# An antibody Fv against a DUF5063 protein, replacement by replacement

The surface covered by this antibody lay across the helices and neighboring loops of a DUF5063 domain-containing protein from Actinomycetes. The helices presented hydrophobic side chains among charged ones, while the loops offered exposed backbone and several acidic residues. All structures and binding outcomes described here were computed, and none was measured.

Target sequence: MSEDLTEFTAEIADQVESFIIAVTEVARGEAPDQAVSMLLLEVSQLLLAGGRLGAIVDVIPEERFEPDVGPDPDVDDLRERLAKLLAPIDTYTEVFDPYDPTVEPMTCRLSDDLADVVADLMHGLQHYRAGRPSEALWWWQFSYLANWGSTASAALRALQSVVAHVRLDAADSAEEFGESR

Starting design: VH: EVQLQESGPSLVKPSQTLSLTCSVTGDSFLRQYWSWIRKFPGNKLEYMGYIWLDIDIYYHPSLKSRISITRDTSKNQYYLQLNSVTTEDTATYYCASNGLEVWGAGTTVTVSS VL: DIVLTQSPATLSVTPGDSVSLSCRASQSVSSYLHWYQQKSHESPRLLIKYASTLESGIPSRFSGSGSGTDFTLSINSVETEDFGMYFCQQSYSFPYTFGGGTKLEIK

Modelled complex:
Amino acid sequence: MSEDLTEFTAEIADQVESFIIAVTEVARGEAPDQAVSMLLLEVSQLLLAGGRLGAIVDVIPEERFEPDVGPDPDVDDLRERLAKLLAPIDTYTEVFDPYDPTVEPMTCRLSDDLADVVADLMHGLQHYRAGRPSEALWWWQFSYLANWGSTASAALRALQSVVAHVRLDAADSAEEFGESR
Amino acid sequence: EVQLQESGPSLVKPSQTLSLTCSVTGDSFLRQYWSWIRKFPGNKLEYMGYIWLDIDIYYHPSLKSRISITRDTSKNQYYLQLNSVTTEDTATYYCASNGLEVWGAGTTVTVSS
Amino acid sequence: DIVLTQSPATLSVTPGDSVSLSCRASQSVSSYLHWYQQKSHESPRLLIKYASTLESGIPSRFSGSGSGTDFTLSINSVETEDFGMYFCQQSYSFPYTFGGGTKLEIK
Repeated sequence: MSEDLTEFTAEIADQVESFIIAVTEVARGEAPDQAVSMLLLEVSQLLLAGGRLGAIVDVIPEERFEPDVGPDPDVDDLRERLAKLLAPIDTYTEVFDPYDPTVEPMTCRLSDDLADVVADLMHGLQHYRAGRPSEALWWWQFSYLANWGSTASAALRALQSVVAHVRLDAADSAEEFGESR
Repeated sequence: EVQLQESGPSLVKPSQTLSLTCSVTGDSFLRQYWSWIRKFPGNKLEYMGYIWLDIDIYYHPSLKSRISITRDTSKNQYYLQLNSVTTEDTATYYCASNGLEVWGAGTTVTVSS
Repeated sequence: DIVLTQSPATLSVTPGDSVSLSCRASQSVSSYLHWYQQKSHESPRLLIKYASTLESGIPSRFSGSGSGTDFTLSINSVETEDFGMYFCQQSYSFPYTFGGGTKLEIK
């Protein structure tokens, strides 16, 4: 793997690791008033990394067969904690492929989105920690295009909408009082 | 710099549960996966498993039915629990950092009536 | 499980000798092979990672070579502090496995 791709892979790995740590810590529920803003920031930073992955040529892994990474991550507890934390805003509506004319709006959950993104990212991180950076970069790029890129994008839109709704509702309430006075 | 120290009982009876604690000092507890390794009499080493956060846990297949590795981030500790021990579980138990770069001092556990 | 076979089981040398320790894997582990030293009453110490990368703080008299199935740890001019056990370990596939060890002892 080229020297430029080696450094790039290390940067992506750091961003992936930071995202997983941040989501896991937010899910503990110790700062619930800050959860939405923290998740919005973390998803935004992850999607910047995703955009960088989408901007490079297709990564070719070094091994003919994908080496063993161990068991699949178990994100069920993470999903449950996020569902409890985000309960008032967990469910939202999204269209995942705006270029597929047959796709209908579907019900989504932020808790599922975030847990599923963590699971995808973790697979690449398992390669990276085992000393296989080319396999890690290949996996993150492939899974960005195939899954977590669209999932994180939907979560980003939902989180931004929550922030906007809260901020604009506060402004509307102030305007209503002004009319009655 | 990361430092690790195992603690727990040195003698456990057969059929009981072996419980060990690894105390971690230094930065990076959340940034590393933490392993347990044991060394049997006769110098045979066995990689038992690892944990990173609550979501990335591996167990050696021969131990999968009776091993549990957990953590408490607030105490910078992670734990080994091995159920239904036999005399064949007599070993020196080590905790180790990412890539097995830093090892604890080890704690010898004897399983005996 | 990937079996790692170390040879010789015991190697008796005089300080100043140069030595080579062998580790052979039952199947290819690519470059995912690591070397550890364990002295009496101490925990293992990582010497070489990924077949040939010297761990920080390890003297330059230690070196590693090989890939696939055949790996060598070399010690140029053995010092008295080098006597002890040496283990190889693979991280190519789970379960990670260790070799049976080579004892380096004073002649």

Residues are numbered sequentially along each chain, without an antibody numbering scheme. Binder residues are marked heavy or light, and all others belong to the target. Each variant was built from the running best, initially the starting design, and compared with it.

## Heavy D56M + light Y50Q

Heavy D56, in CDR-H2, rested against M122 and hydrogen-bonded to Q126, while light Y50, in CDR-L2, lay on G131. The variant came out behind in the prediction and was dropped.

The model could not place it reliably on the target. Methionine could not have reproduced the aspartate's hydrogen bonding, and glutamine lacked a ring to lay over glycine, so either replacement may have been responsible.

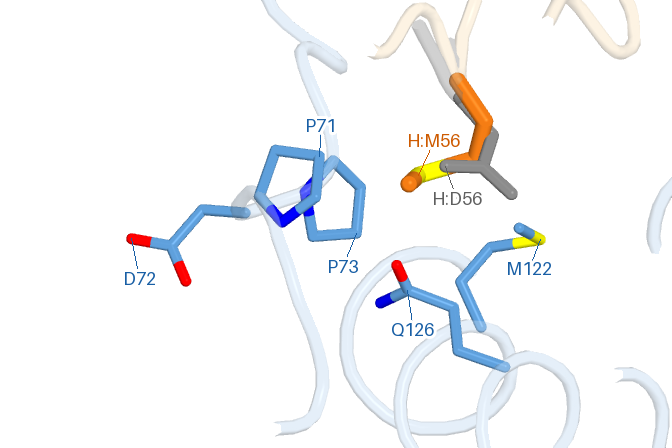
Heavy D56M near target P71, M122 and Q126, with the old side chain gray, the new one orange and target residues blue. In every panel, a dashed line is a polar contact in that particular model; some don't hold up in repeat predictions, and the text doesn't count them.

## Heavy Y58D + light Y32R

The tyrosine at heavy 58 (CDR-H2) touched P71, and the one at light 32 (CDR-L1) touched R132. Replacing both was computed to be unfavorable, and the starting design stayed.

No dependable pose emerged. Plausible causes were the loss of a ring against proline and the arrival of a positive charge beside the target's arginine.

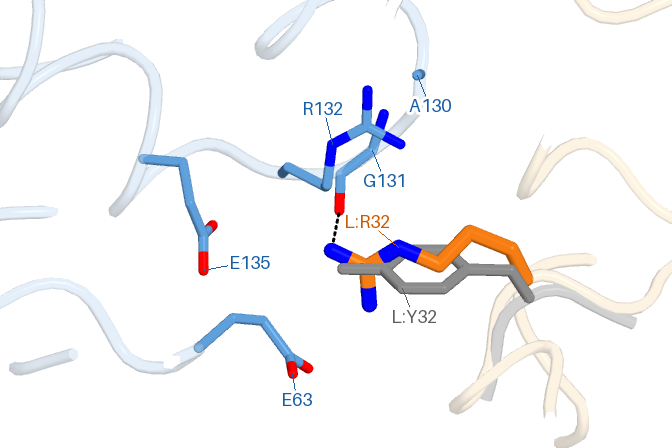
Light Y32R near target E63, G131 and R132.

## Light Y32F

Here light Y32, which lay against R132, gave up only its hydroxyl. By the model, this variant was far more likely to bind, and it became the running best.

The phenylalanine touched both G131 and R132, and light Y92 gained a hydrogen bond to R132 involving the backbone. Removing the hydroxyl may have let the ring and the neighboring loop settle more snugly on the target.

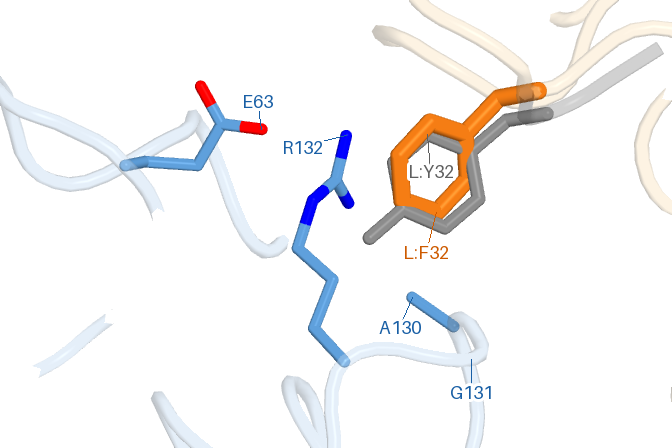
Light Y32F beside target A130, G131 and R132.

## Heavy L30I + heavy Y33Q + light S31K

In CDR-H1, heavy L30 contacted I21 and heavy Y33 contacted R129. Light S31, in CDR-L1, had no steady partner. Together the replacements came out ahead in the prediction, and all three were carried forward.

Heavy I30 still met I21, heavy Q33 only grazed R129, and light K31 found no lasting contact. These contacts did not explain the gain, and no single replacement could be credited.

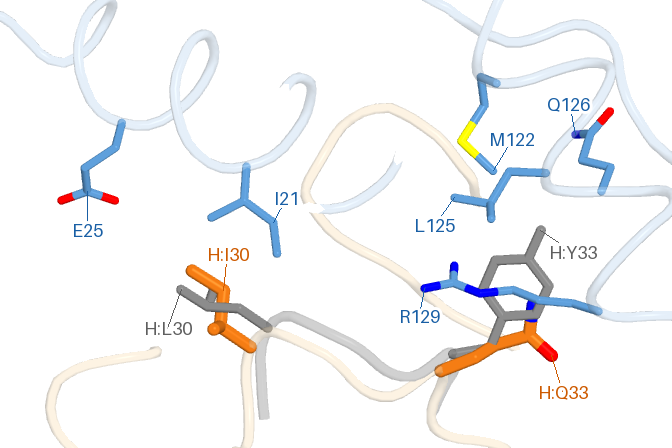
Heavy L30I + Y33Q with target I21, E25 and R129.

## Heavy R31N

Heavy R31, in CDR-H1, formed salt bridges with D14 and E17 and lay along E17 and I21. It also made a hydrogen bond to S18 and a backbone-mediated one to R129. Asparagine was computed to be strongly unfavorable and was not kept.

Only its contact with I21 remained, and neighboring heavy I30 lost its own hold on that residue. A short, neutral amide apparently lacked the reach and charge that this acidic patch called for.

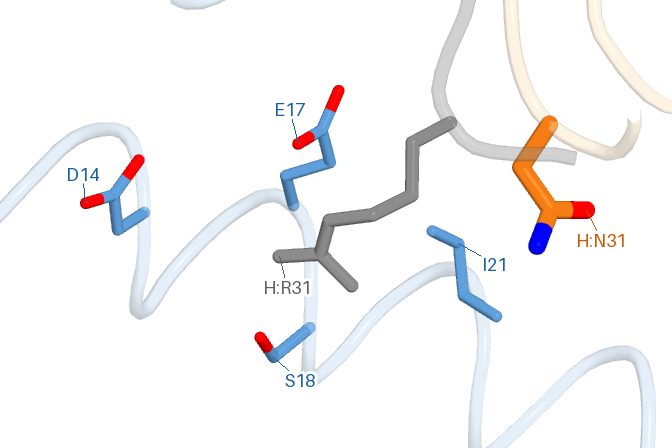
Heavy R31N facing target D14, E17, S18 and I21.

## Heavy L53M

Heavy L53, in CDR-H2, sat on the hydrophobic pair I20 and I21. Methionine came out about level in the prediction, so leucine stayed.

The new side chain touched I21 and T24, while heavy I30 lost contact with I21. One flexible hydrophobic residue seemed to stand in for another, shifting the packing without improving it.

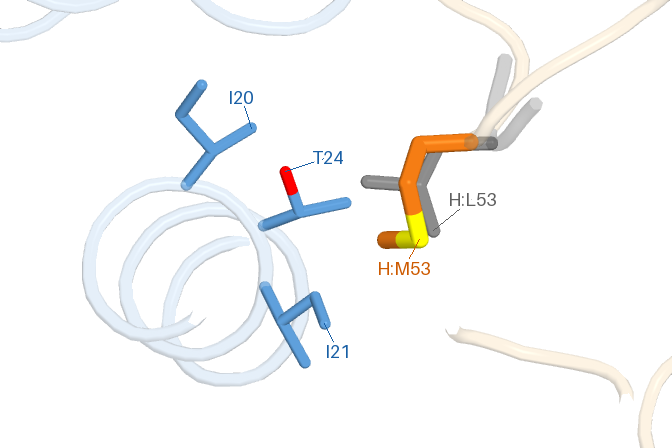
Heavy L53M beside target I20, I21 and T24.

## Heavy W52Q

The tryptophan at heavy 52, in CDR-H2, spanned E17, I20 and I21 on one helix and M122, L125 and R129 on another. With glutamine, the design was far less likely to bind, by the model, and the running best stood.

Heavy Q52 reached only M122. A slim polar side chain probably covered this largely hydrophobic surface poorly.

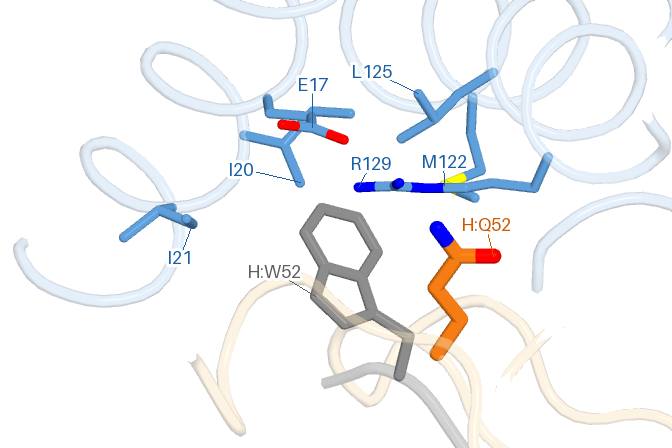
Heavy W52Q among target E17, I20, I21, M122, L125 and R129.

## Heavy W52F + light Y92N

This variant replaced the same helix-spanning tryptophan along with light Y92, in CDR-L3, which had a backbone hydrogen bond with R132. The pair was computed to be favorable and entered the running best.

Heavy F52 retained M122, L125 and R129, and light N92 hydrogen-bonded to R132. Heavy I55 gained packing against V75, as did heavy D56 against Q126. Set beside the glutamine result, this suggested that a smaller aromatic ring sufficed at heavy 52, although the gain could have come from either replacement.

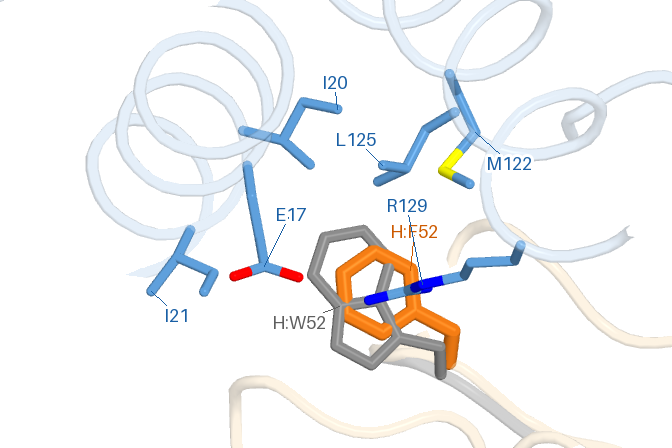
Heavy W52F among target E17, I20, I21, M122, L125 and R129.

## Heavy R31N + I55Y + Y58I

Heavy R31 held the salt bridges to D14 and E17, and heavy Y58 lay on P71. Heavy I55, in CDR-H2, paired its backbone with that of D74 and touched V75 and M122. The variant fell far behind in the prediction and was discarded.

Its position on the target was uncertain. Heavy R31N had been very costly alone and may have been enough here, leaving the other two replacements hard to judge.

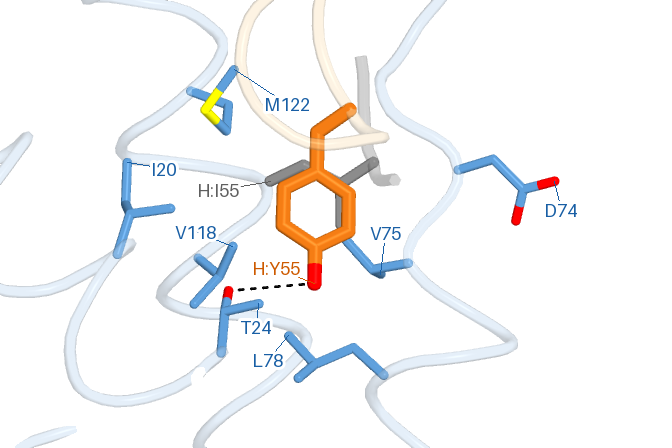
Heavy I55Y near target D74, V75, L78 and M122.

## Heavy L53F + heavy Y58M + light S93I

Heavy L53 now touched I20, I21 and T24, heavy Y58 still met P71, and light S93 (CDR-L3) brushed D68. The model judged this combination much less likely to bind, and it was set aside.

There was no trustworthy pose to inspect. A rigid phenylalanine may have crowded the helix where leucine and methionine fitted, or losing the ring on P71 may have mattered.

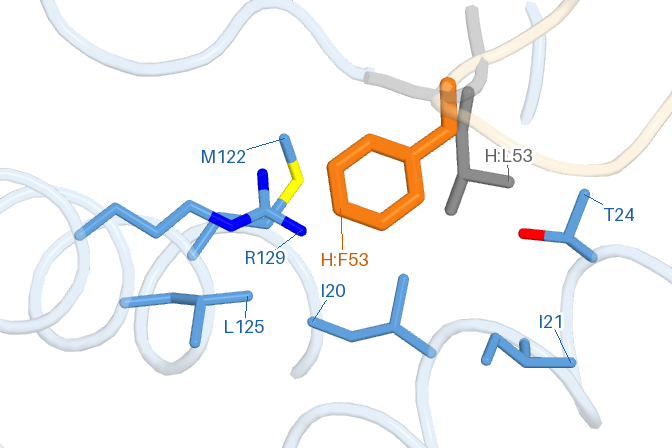
Heavy L53F near target I20, I21, T24 and L125.

## Light T53E + F94Y

Light T53, in CDR-L2, made no consistent contact, whereas light F94, in CDR-L3, covered V69 and G70. The pair was computed to be roughly neutral and was not adopted.

Light E53 likewise had no steady partner. Light Y94 kept both contacts and added packing and a backbone hydrogen bond with D68. Such a bond may barely repay the cost of displacing water, though opposing effects of the two replacements were also possible.

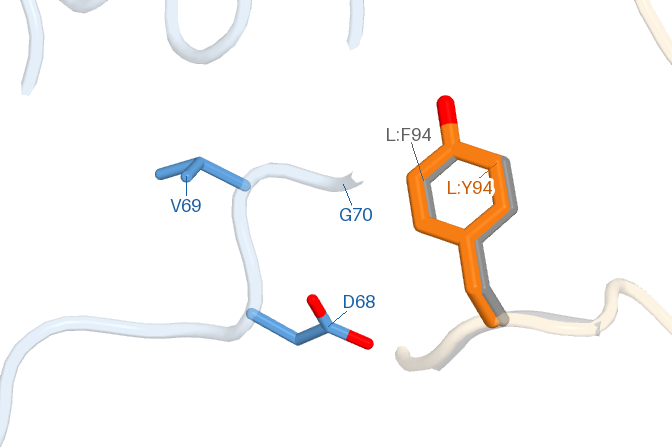
Light F94Y beside target D68, V69 and G70.

## Heavy L100P

Heavy L100, in CDR-H3, had no stable contact with the target. Proline left the design about as likely to bind, by the model, and leucine was retained.

The proline made no stable contact either, which suggested that this position contributed little to the interface.

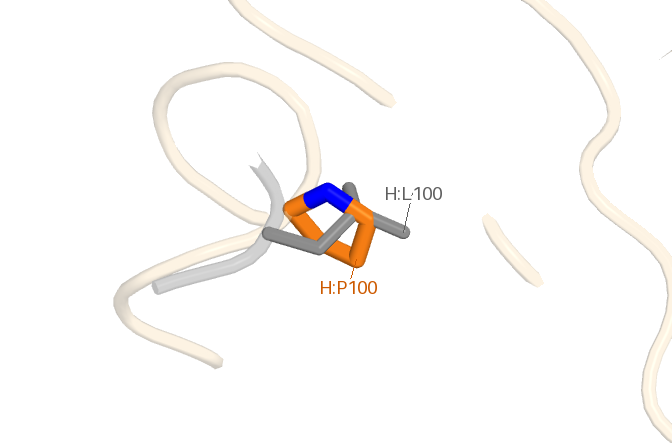
Heavy L100P, with no target residue close enough to be drawn.

## Heavy Q33R + Y50F + Y58E

Heavy Q33 grazed R129, heavy Y50 (CDR-H2) skimmed P71 and Q126, and heavy Y58 rested on P71. This set was computed to be highly unfavorable, leaving the running best unchanged.

The model settled on no clear pose. Arginine near R129 and glutamate near an acidic loop could each have met repulsion. Every variant that replaced heavy Y58 fell behind, but none changed it alone.

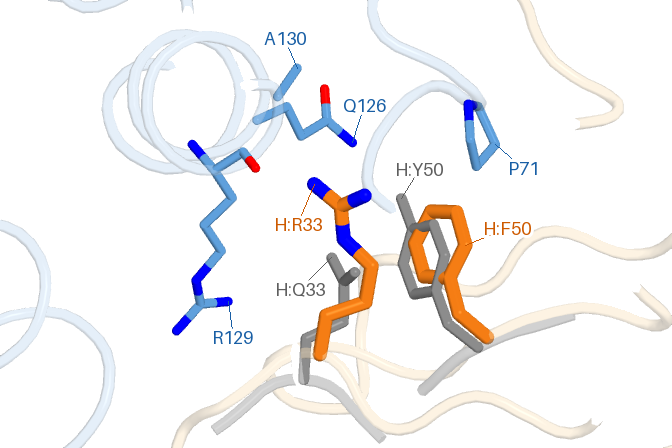
Heavy Q33R + Y50F laid onto the earlier design's pose, near target P71, Q126 and R129.

## Heavy Y50P

Heavy Y50, with its faint contacts to P71 and Q126, was here replaced by itself. Proline came out far behind in the prediction and was rejected.

The variant could not be positioned with confidence, and such faint contacts hardly explained so large an effect. Proline restricts the backbone and removes its amide hydrogen, so it may have distorted the strand leading into CDR-H2.

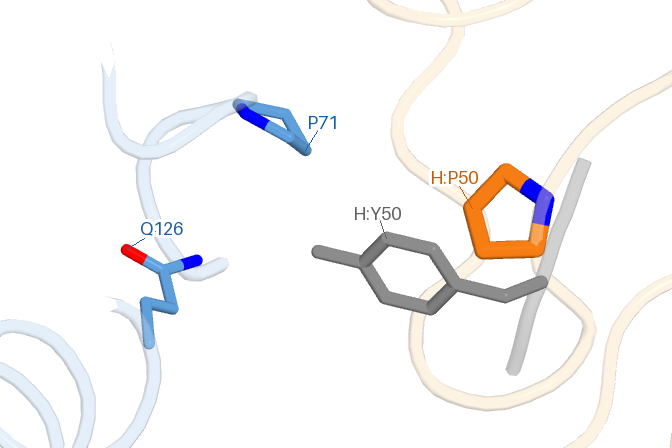
Heavy Y50P laid onto the earlier design's pose, near target P71 and Q126.

## The resulting design

The overall best carried heavy L30I + Y33Q + W52F and light S31K + Y32F + Y92N. By the model, it was far more likely to bind than the starting design, and its interface was predicted with confidence.

Final design: VH: EVQLQESGPSLVKPSQTLSLTCSVTGDSFIRQQWSWIRKFPGNKLEYMGYIFLDIDIYYHPSLKSRISITRDTSKNQYYLQLNSVTTEDTATYYCASNGLEVWGAGTTVTVSS VL: DIVLTQSPATLSVTPGDSVSLSCRASQSVSKFLHWYQQKSHESPRLLIKYASTLESGIPSRFSGSGSGTDFTLSINSVETEDFGMYFCQQSNSFPYTFGGGTKLEIK

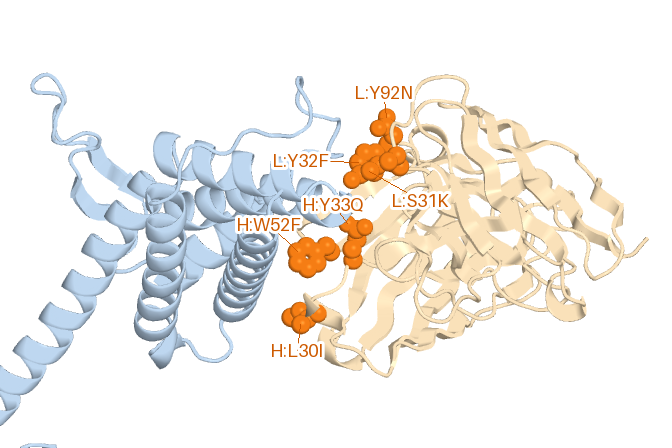
The whole final complex, with the target pale blue, the binder pale orange and side chains that differ from the start as orange spheres.

## What this target wanted from a binder

On the helices, the predictions favored a long, positive arginine at heavy 31 against D14 and E17, and an aromatic ring at heavy 52 over M122, L125 and R129. Aliphatic residues at heavy 30 and 53 covered I21. Heavy I55 joined the backbone of D74, heavy D54 formed a salt bridge with R81, and heavy D56 bonded to Q126, though none of these three was tested alone.

On the loops, the clearest predicted preference was for phenylalanine over tyrosine at light 32, beside R132, which also hydrogen-bonded to light 92. The best design kept rings at heavy 58, light 50 and light 94, against proline, glycine and valine.

The predictions argued against short or slim amides at heavy 31 and 52, and against proline at heavy 50. Less directly, they also discouraged removing the ring at heavy 58 or placing like charges next to those of the target.